# Mutating a nanobody against the Enterococcus arginine repressor

Target, the arginine repressor from Enterococcus: MRKAQRHQVIKDLIHQESIHTQEELLGRLKELGVDATQATISRDIRDLKIVKTPDLNGENRFVLFQEMTVPSEEKQAASLNQLIQEHVTKVDTAQFLTILHTLPNNAQLLAAALDEYTLEQKVATLAGFDTIVIITKSVEDAEELAEFFLSRL

Starting nanobody, numbered sequentially along the chain: ELQLVESGGGLVQAGGSLTVSCAASGFTLSSFDIGWSRQAPGKERELVAGIYTGGRTFYADTVKGRFTISRDNAKNTLYLQMNSLKPEDTAMYYCARLRPGRRPRAFSIQYWGQGTQVTVSG

In silico complex, binder last:
Amino acid sequence: MRKAQRHQVIKDLIHQESIHTQEELLGRLKELGVDATQATISRDIRDLKIVKTPDLNGENRFVLFQEMTVPSEEKQAASLNQLIQEHVTKVDTAQFLTILHTLPNNAQLLAAALDEYTLEQKVATLAGFDTIVIITKSVEDAEELAEFFLSRL
Amino acid sequence: ELQLVESGGGLVQAGGSLTVSCAASGFTLSSFDIGWSRQAPGKERELVAGIYTGGRTFYADTVKGRFTISRDNAKNTLYLQMNSLKPEDTAMYYCARLRPGRRPRAFSIQYWGQGTQVTVSG
């Protein structure tokens, strides 16, 4: 069975059943005709970002990390917060634009982090050498984003 | 899994003090804007206090000067110290994670816990 097909069977199993150990997962996979070793399943768990969370009985079960959206969002949030604190020197607004002034040559790095992070008001971001312009839909949205950036300084 | 668990509510006399707390798990409080909202029976939900990731705080006019929000990053716990309590402060108090980039308002709450009841008598 190809790796992608095995991965889909694993995802379906842990979604539909409370599976608590790798040995249990391997046993269920063998019942479905999937031949794999413990080493293979351990790598699959890592590659699929499968984690354990308590079930209704307090026993840990396997779930997809995607069902727990928090760590990816948190990492992006923490990275953005740090870059704002380290690189932003001034925050301005001009109508529906939020303007970030940065240390020299730092605008591109901050803009890349902004592009990865979801801010609902952001339509587009344009970065120069030391300036980022964030295009928003309204004066209010631009002011809200300015407050967000100022709150991290 | 993301959880916010409030505690410390109870019955208190008018003029008294109470501290409620919120234990967060599944995420780091200091990475997000966090706050306290409250809702009394038949009333709309009100965001009463918050703390930005950078540590700056804000308060609703109805509680300013009486309530103090704080965050213990080592314990991943949010606190609300409530002083000079009034009967109109009676409500279910909710710990809340706010939508990034939005002004702190009741409708900017992204996640909230089950709440802890605060009842102010007299």

All structures and effects described here were computed by a prediction model, not measured, and real binding may differ.

1. The first design carried G101L in the binder's CDR3, where the backbone of Gly101 hydrogen-bonded to target Gln121. With G101L in place, the binder was predicted to fall far short of the starting nanobody, which remained the reference. No reliable binding pose emerged. Probably a leucine side chain did not fit where the loop came so close to the target.

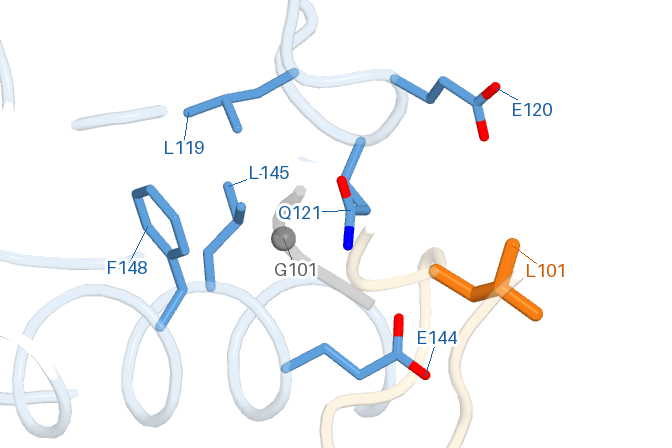
G101L overlaid on the reference pose, with the old residue in gray, the new one in orange, and target residues including Gln121, Leu145 and Phe148 in blue. Each close-up shows one of several predicted models, with close polar atoms joined by dashes; the discussion ignores those that don't recur across predictions.

2. R56Q changed Arg56 in CDR2, which donated a hydrogen bond to the backbone of target Leu150. The R56Q variant was no different from the reference in predicted binding and was not kept. Gln56 only grazed target Leu150 and Ser151, suggesting that the hydrogen bond had been worth little.

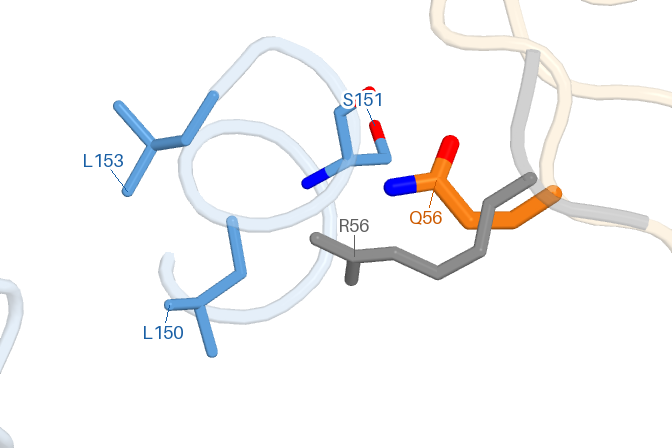
R56Q beside target Leu150, Ser151 and Leu153.

3. R103E reversed the charge of Arg103 in CDR3, which formed salt bridges with target Glu140, Glu143 and Glu147 and lay against Glu144. Introducing it gave looser modelled binding, so the reference stood. Glu103 retained only the packing on target Glu144, and binder Phe32 left target Glu73. New bonds from binder Gly54 and Arg56 to target Ser151 and Glu147, respectively, did not compensate, probably because this acidic surface repelled the added carboxylate.

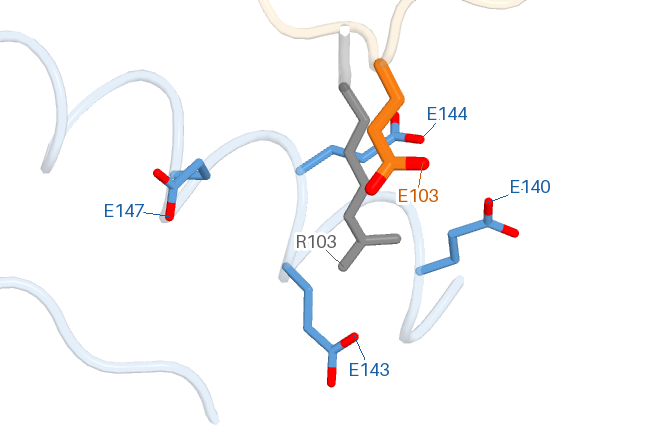
R103E with target Glu140, Glu143, Glu144 and Glu147.

4. S31V replaced Ser31 in CDR1, whose backbone hydrogen-bonded to target Asn81. With this mutation, the binder was predicted to outperform the reference by a wide margin, and it became the new reference. Val31 preserved the hydrogen bond and nestled against target Glu74, Ala77 and Ala78. Its compact, nonpolar side chain likely covered the alanines of this helix better than serine could.

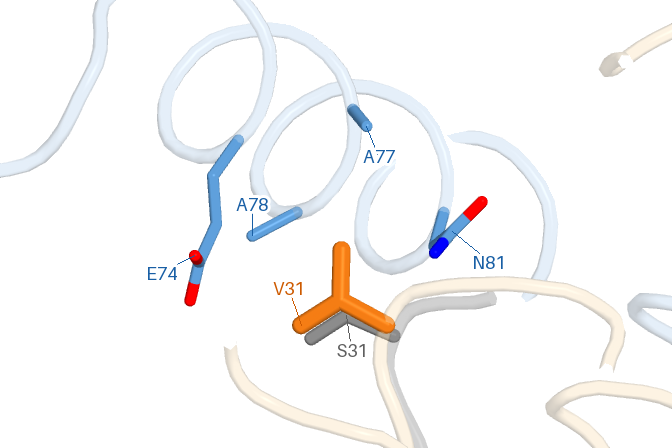
S31V with target Glu74, Ala77, Ala78 and Asn81.

5. This design combined F58L in CDR2 with L98F in CDR3, at positions that had no lasting contact with the target. The variant was a stronger predicted binder than the reference, and both mutations were carried forward. Neither new residue settled on the target, but binder Arg99 gained a salt bridge to target Glu120, while binder Arg103 gave up its bridge to target Glu143 and its packing on Glu147. The loops may have adjusted indirectly, though the contacts did not explain the gain or single out either mutation.

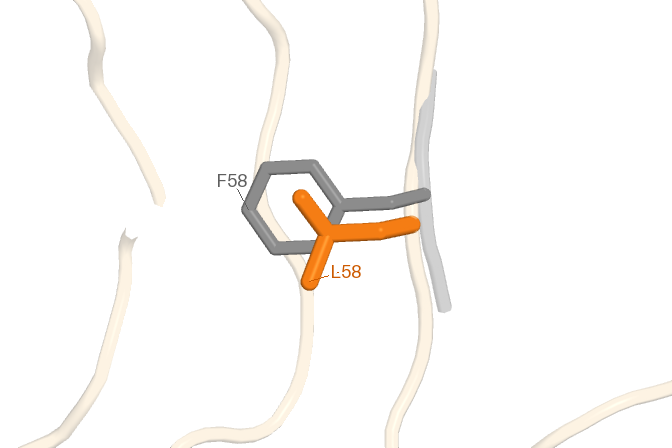
F58L, with no target residue near enough to be drawn.

6. T28I and V31L both altered CDR1. Thr28 hydrogen-bonded to target Glu74 through its backbone and side chain, and Val31 rested on target Glu74, Ala77 and Ala78. Introducing the pair loosened computed binding, and it was dropped. Ile28 traded the side-chain hydrogen bond for packing, and Leu31 no longer touched target Ala77. Either loss could have outweighed the contacts gained by binder Phe32 and Arg103 with target Glu73 and Glu144, respectively.

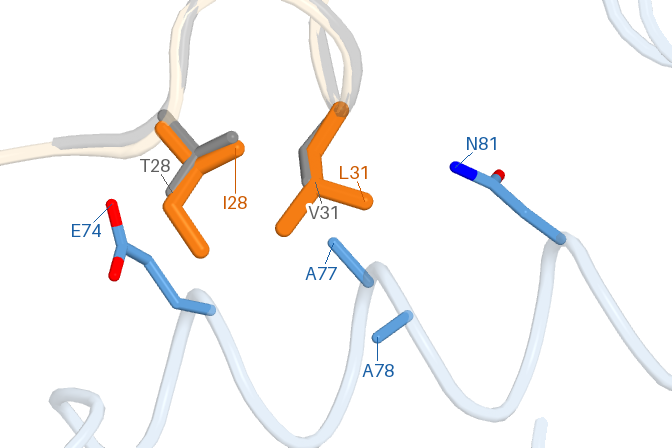
T28I and V31L with target Glu74, Ala77, Ala78 and Asn81.

7. D33L and G101L replaced binder Asp33, which formed a salt bridge with target Arg152, and binder Gly101, the partner of target Gln121. With both in place, the binder was predicted to underperform the reference badly, and neither was kept. It could not be placed on the target with any certainty. Since G101L alone had done the same, the cost of D33L remained unknown.

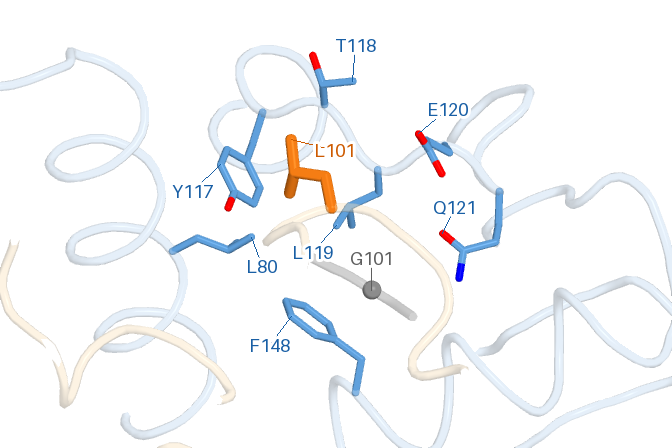
G101L overlaid on the reference pose, near target Tyr117, Leu119, Gln121 and Phe148.

8. R97G and G101A changed CDR3, where Arg97 paired with target Glu73 and Gly101 bonded to target Gln121. This variant was a far weaker binder in the prediction and was discarded. It had no dependable pose. Losing the salt bridge, making the loop more flexible at position 97 or adding even a methyl group at position 101 could each have been responsible.

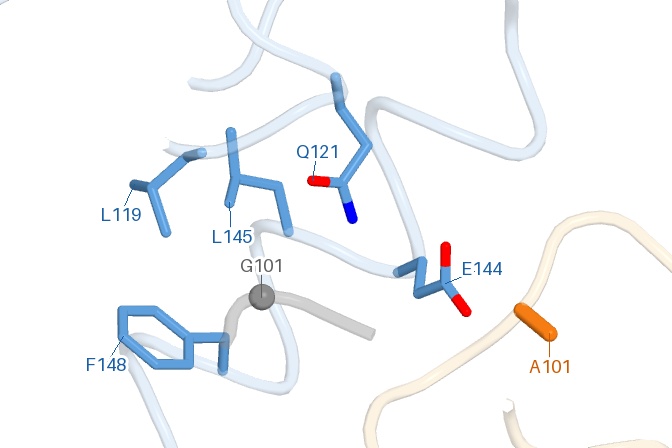
G101A overlaid on the reference pose, near target Leu119, Gln121, Leu145 and Phe148.

9. D33Y and T53Y changed binder residues that both engaged target Arg152, Asp33 through a salt bridge and Thr53 through a hydrogen bond and packing. Introducing them made expected binding much looser, leaving the reference unchanged. No convincing complex formed. The rings may have crowded the arginine, or the lost negative charge may have mattered.

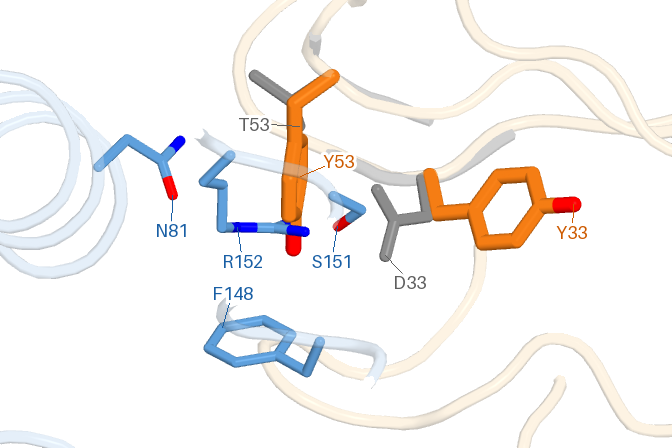
D33Y and T53Y overlaid on the reference pose, with target Asn81, Phe148, Ser151 and Arg152.

10. R99G and Q110H fell in CDR3, where Arg99 formed a salt bridge with target Glu120 and Gln110 brushed target Glu73. With these mutations, the binder was predicted to trail far behind the reference and was set aside. The pose moved, and neither new residue held on to the target, although binder Phe32 now met target Glu73. Glycine may have made the loop too mobile, but its effect could not be separated from that of histidine.

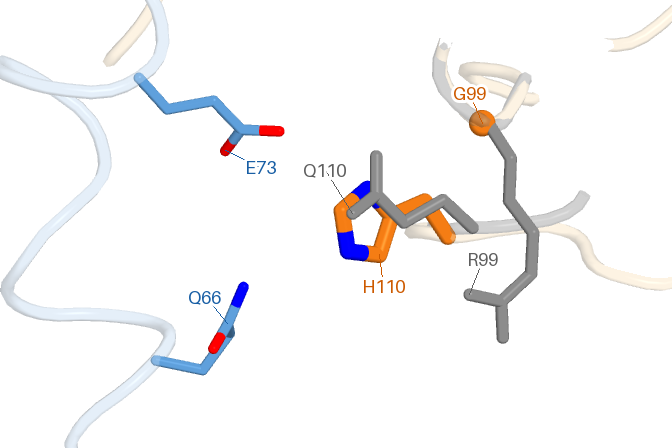
R99G and Q110H with target Gln66 and Glu73.

11. T53V and G54N changed neighbors in CDR2. Thr53 hydrogen-bonded to and leaned on target Arg152, while Gly54 bonded backbone to backbone with target Ser151. The variant was a stronger modelled binder and became the reference. In a shifted pose, Val53 still lay against target Arg152. Asn54 kept the backbone bond, packed against target Ser151 and Arg152, and added hydrogen bonds to the target backbone at Leu150, Ser151 and Leu153. An amide suits the exposed backbone at a helix end, a plausible source of the gain, though neither mutation was tested alone.

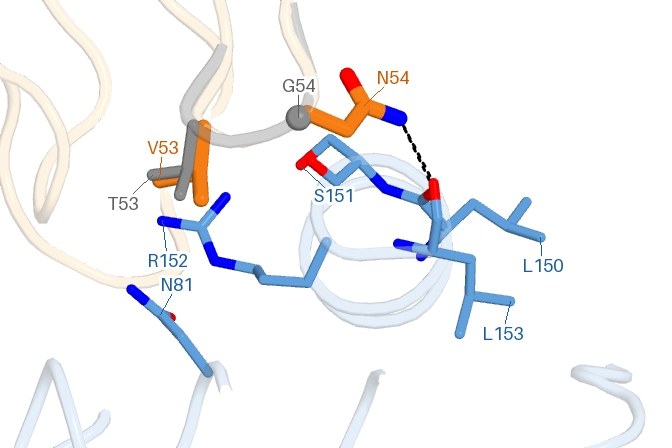
T53V and G54N with target Leu150, Ser151, Arg152 and Leu153.

12. R103H replaced binder Arg103, which by now held target Glu144 through packing and a backbone hydrogen bond. Introducing it led to looser predicted binding, so arginine stayed. His103 made the same contacts, but binder Arg102 lost its packing on target Glu144. Together with R103E, this suggested that the acidic helix favored a positive charge nearby, which a mostly neutral histidine would not supply.

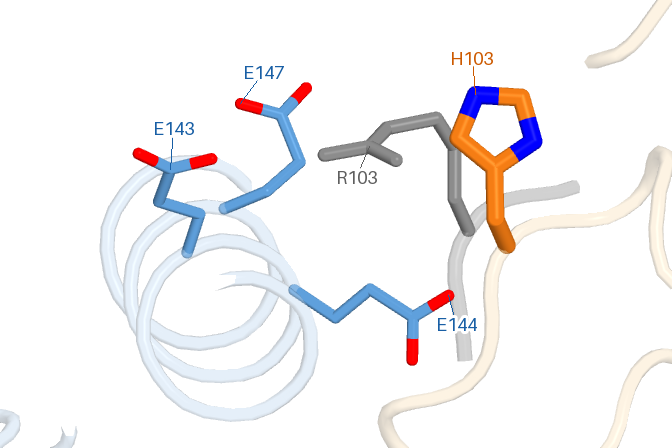
R103H with target Glu143, Glu144 and Glu147.

13. R99K exchanged binder Arg99, the salt-bridge partner of target Glu120, for another basic residue. With R99K in place, the binder matched the reference in computed binding, and the mutation was not adopted. Lys99 made only glancing contact with that glutamate. The salt bridge itself therefore seemed dispensable, although the charge may still have helped.

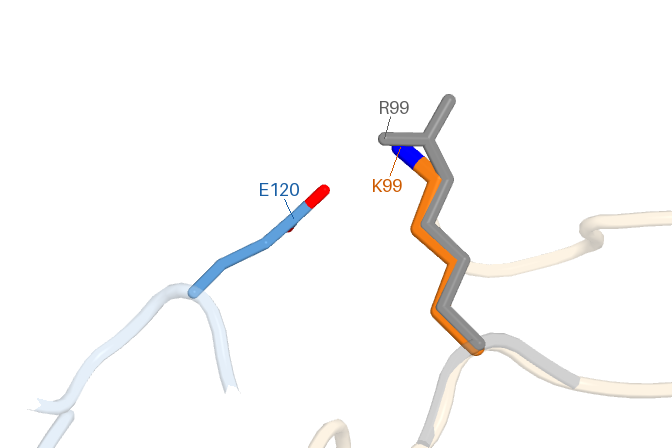
R99K beside target Glu120.

14. D33N and G101P altered binder Asp33, paired with target Arg152, and binder Gly101, bonded to target Gln121. The variant was a much weaker predicted binder and was not kept. Asn33 hydrogen-bonded to target Ser151 and Arg152, but Pro101 found no stable contact. The binder repositioned: its Pro100 moved from target Tyr117 to Glu147, its Tyr52 lost a hydrogen bond to target Glu147, and its Arg102 lost the bridge to target Glu120. Proline, rigid and lacking a backbone NH, may have distorted CDR3, and neutralizing Asp33 may have added to the cost.

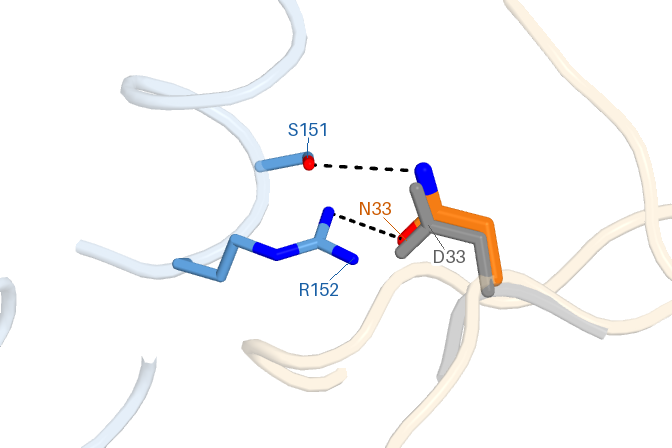
D33N with target Ser151 and Arg152.

15. R56Q was applied to the current reference, in which binder Arg56 formed a salt bridge with target Glu147. Introducing it left expected binding steady, and the reference was retained. Gln56 had no persistent target contact, so this bridge apparently contributed little, as is common for surface charge pairs.

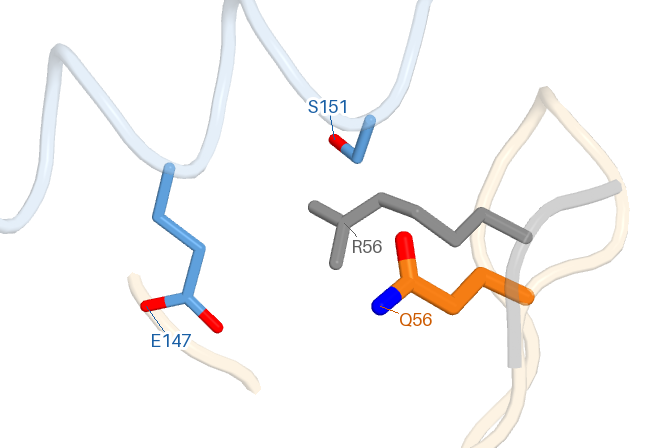
R56Q with target Glu147 and Ser151.

16. V53S and R102Y replaced binder Val53, which rested on target Arg152, and binder Arg102, which formed salt bridges with target Glu120, Asp141 and Glu144. With both in place, the binder was predicted to underperform the reference, and neither was adopted. The pose changed, with Ser53 only skimming the target and Tyr102 hydrogen-bonding to target Glu120 while lying against it and Gln121. Binder Arg103 picked up a bridge to target Glu144, but this probably did not make up for the lost charge, the reduced packing, or both.

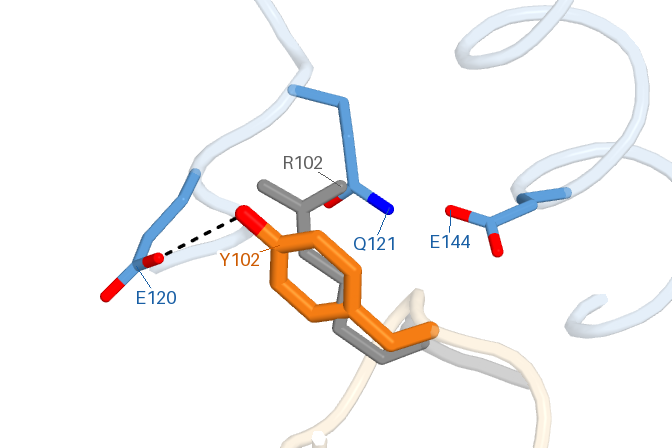
R102Y with target Glu120, Gln121 and Glu144.

The best design overall was design 11, carrying S31V, T53V, G54N, F58L and L98F. It was predicted to bind far better than the starting nanobody, with a confidently modelled interface.

Its sequence: ELQLVESGGGLVQAGGSLTVSCAASGFTLSVFDIGWSRQAPGKERELVAGIYVNGRTLYADTVKGRFTISRDNAKNTLYLQMNSLKPEDTAMYYCARFRPGRRPRAFSIQYWGQGTQVTVSG

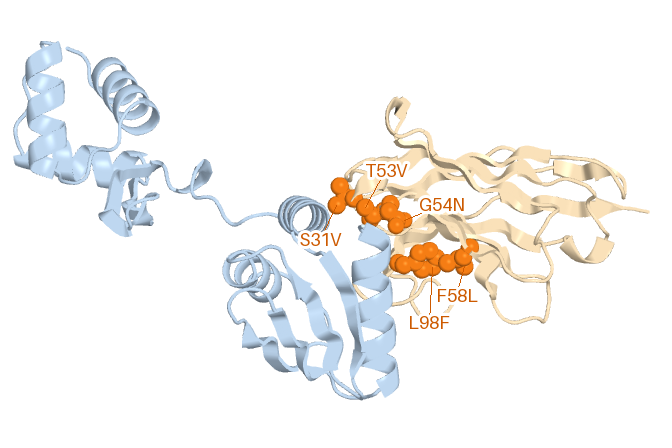
The whole final complex, with the target in pale blue, the binder in pale orange, and side chains that differ from the start as orange spheres.

The predictions favored a binder that combined close packing with complementary charge. In CDR1, the clearest gain came from a compact hydrophobic residue, Val31, on target Ala77 and Ala78. Beside it, the best design kept the hydroxyl of Thr28 for target Glu74 and the negative charge of Asp33 for target Arg152, though both were only varied alongside other mutations. In CDR2, nonpolar Val53 and the amide of Asn54 together suited the target's C-terminal end. Binder Leu58 and Phe98 helped as a pair without steady target contact.

In CDR3, the predictions favored glycine at 101 and positive side chains facing the acidic surface, with direct evidence for Arg103 and evidence only from paired mutations for Arg97 and Arg102. Lysine at binder position 99 and glutamine at 56 were tolerated. The changes to avoid for predicted binding were replacing Gly101, removing positive charge from CDR3, and putting bulkier side chains at binder positions 28 and 31 together or 33 and 53 together.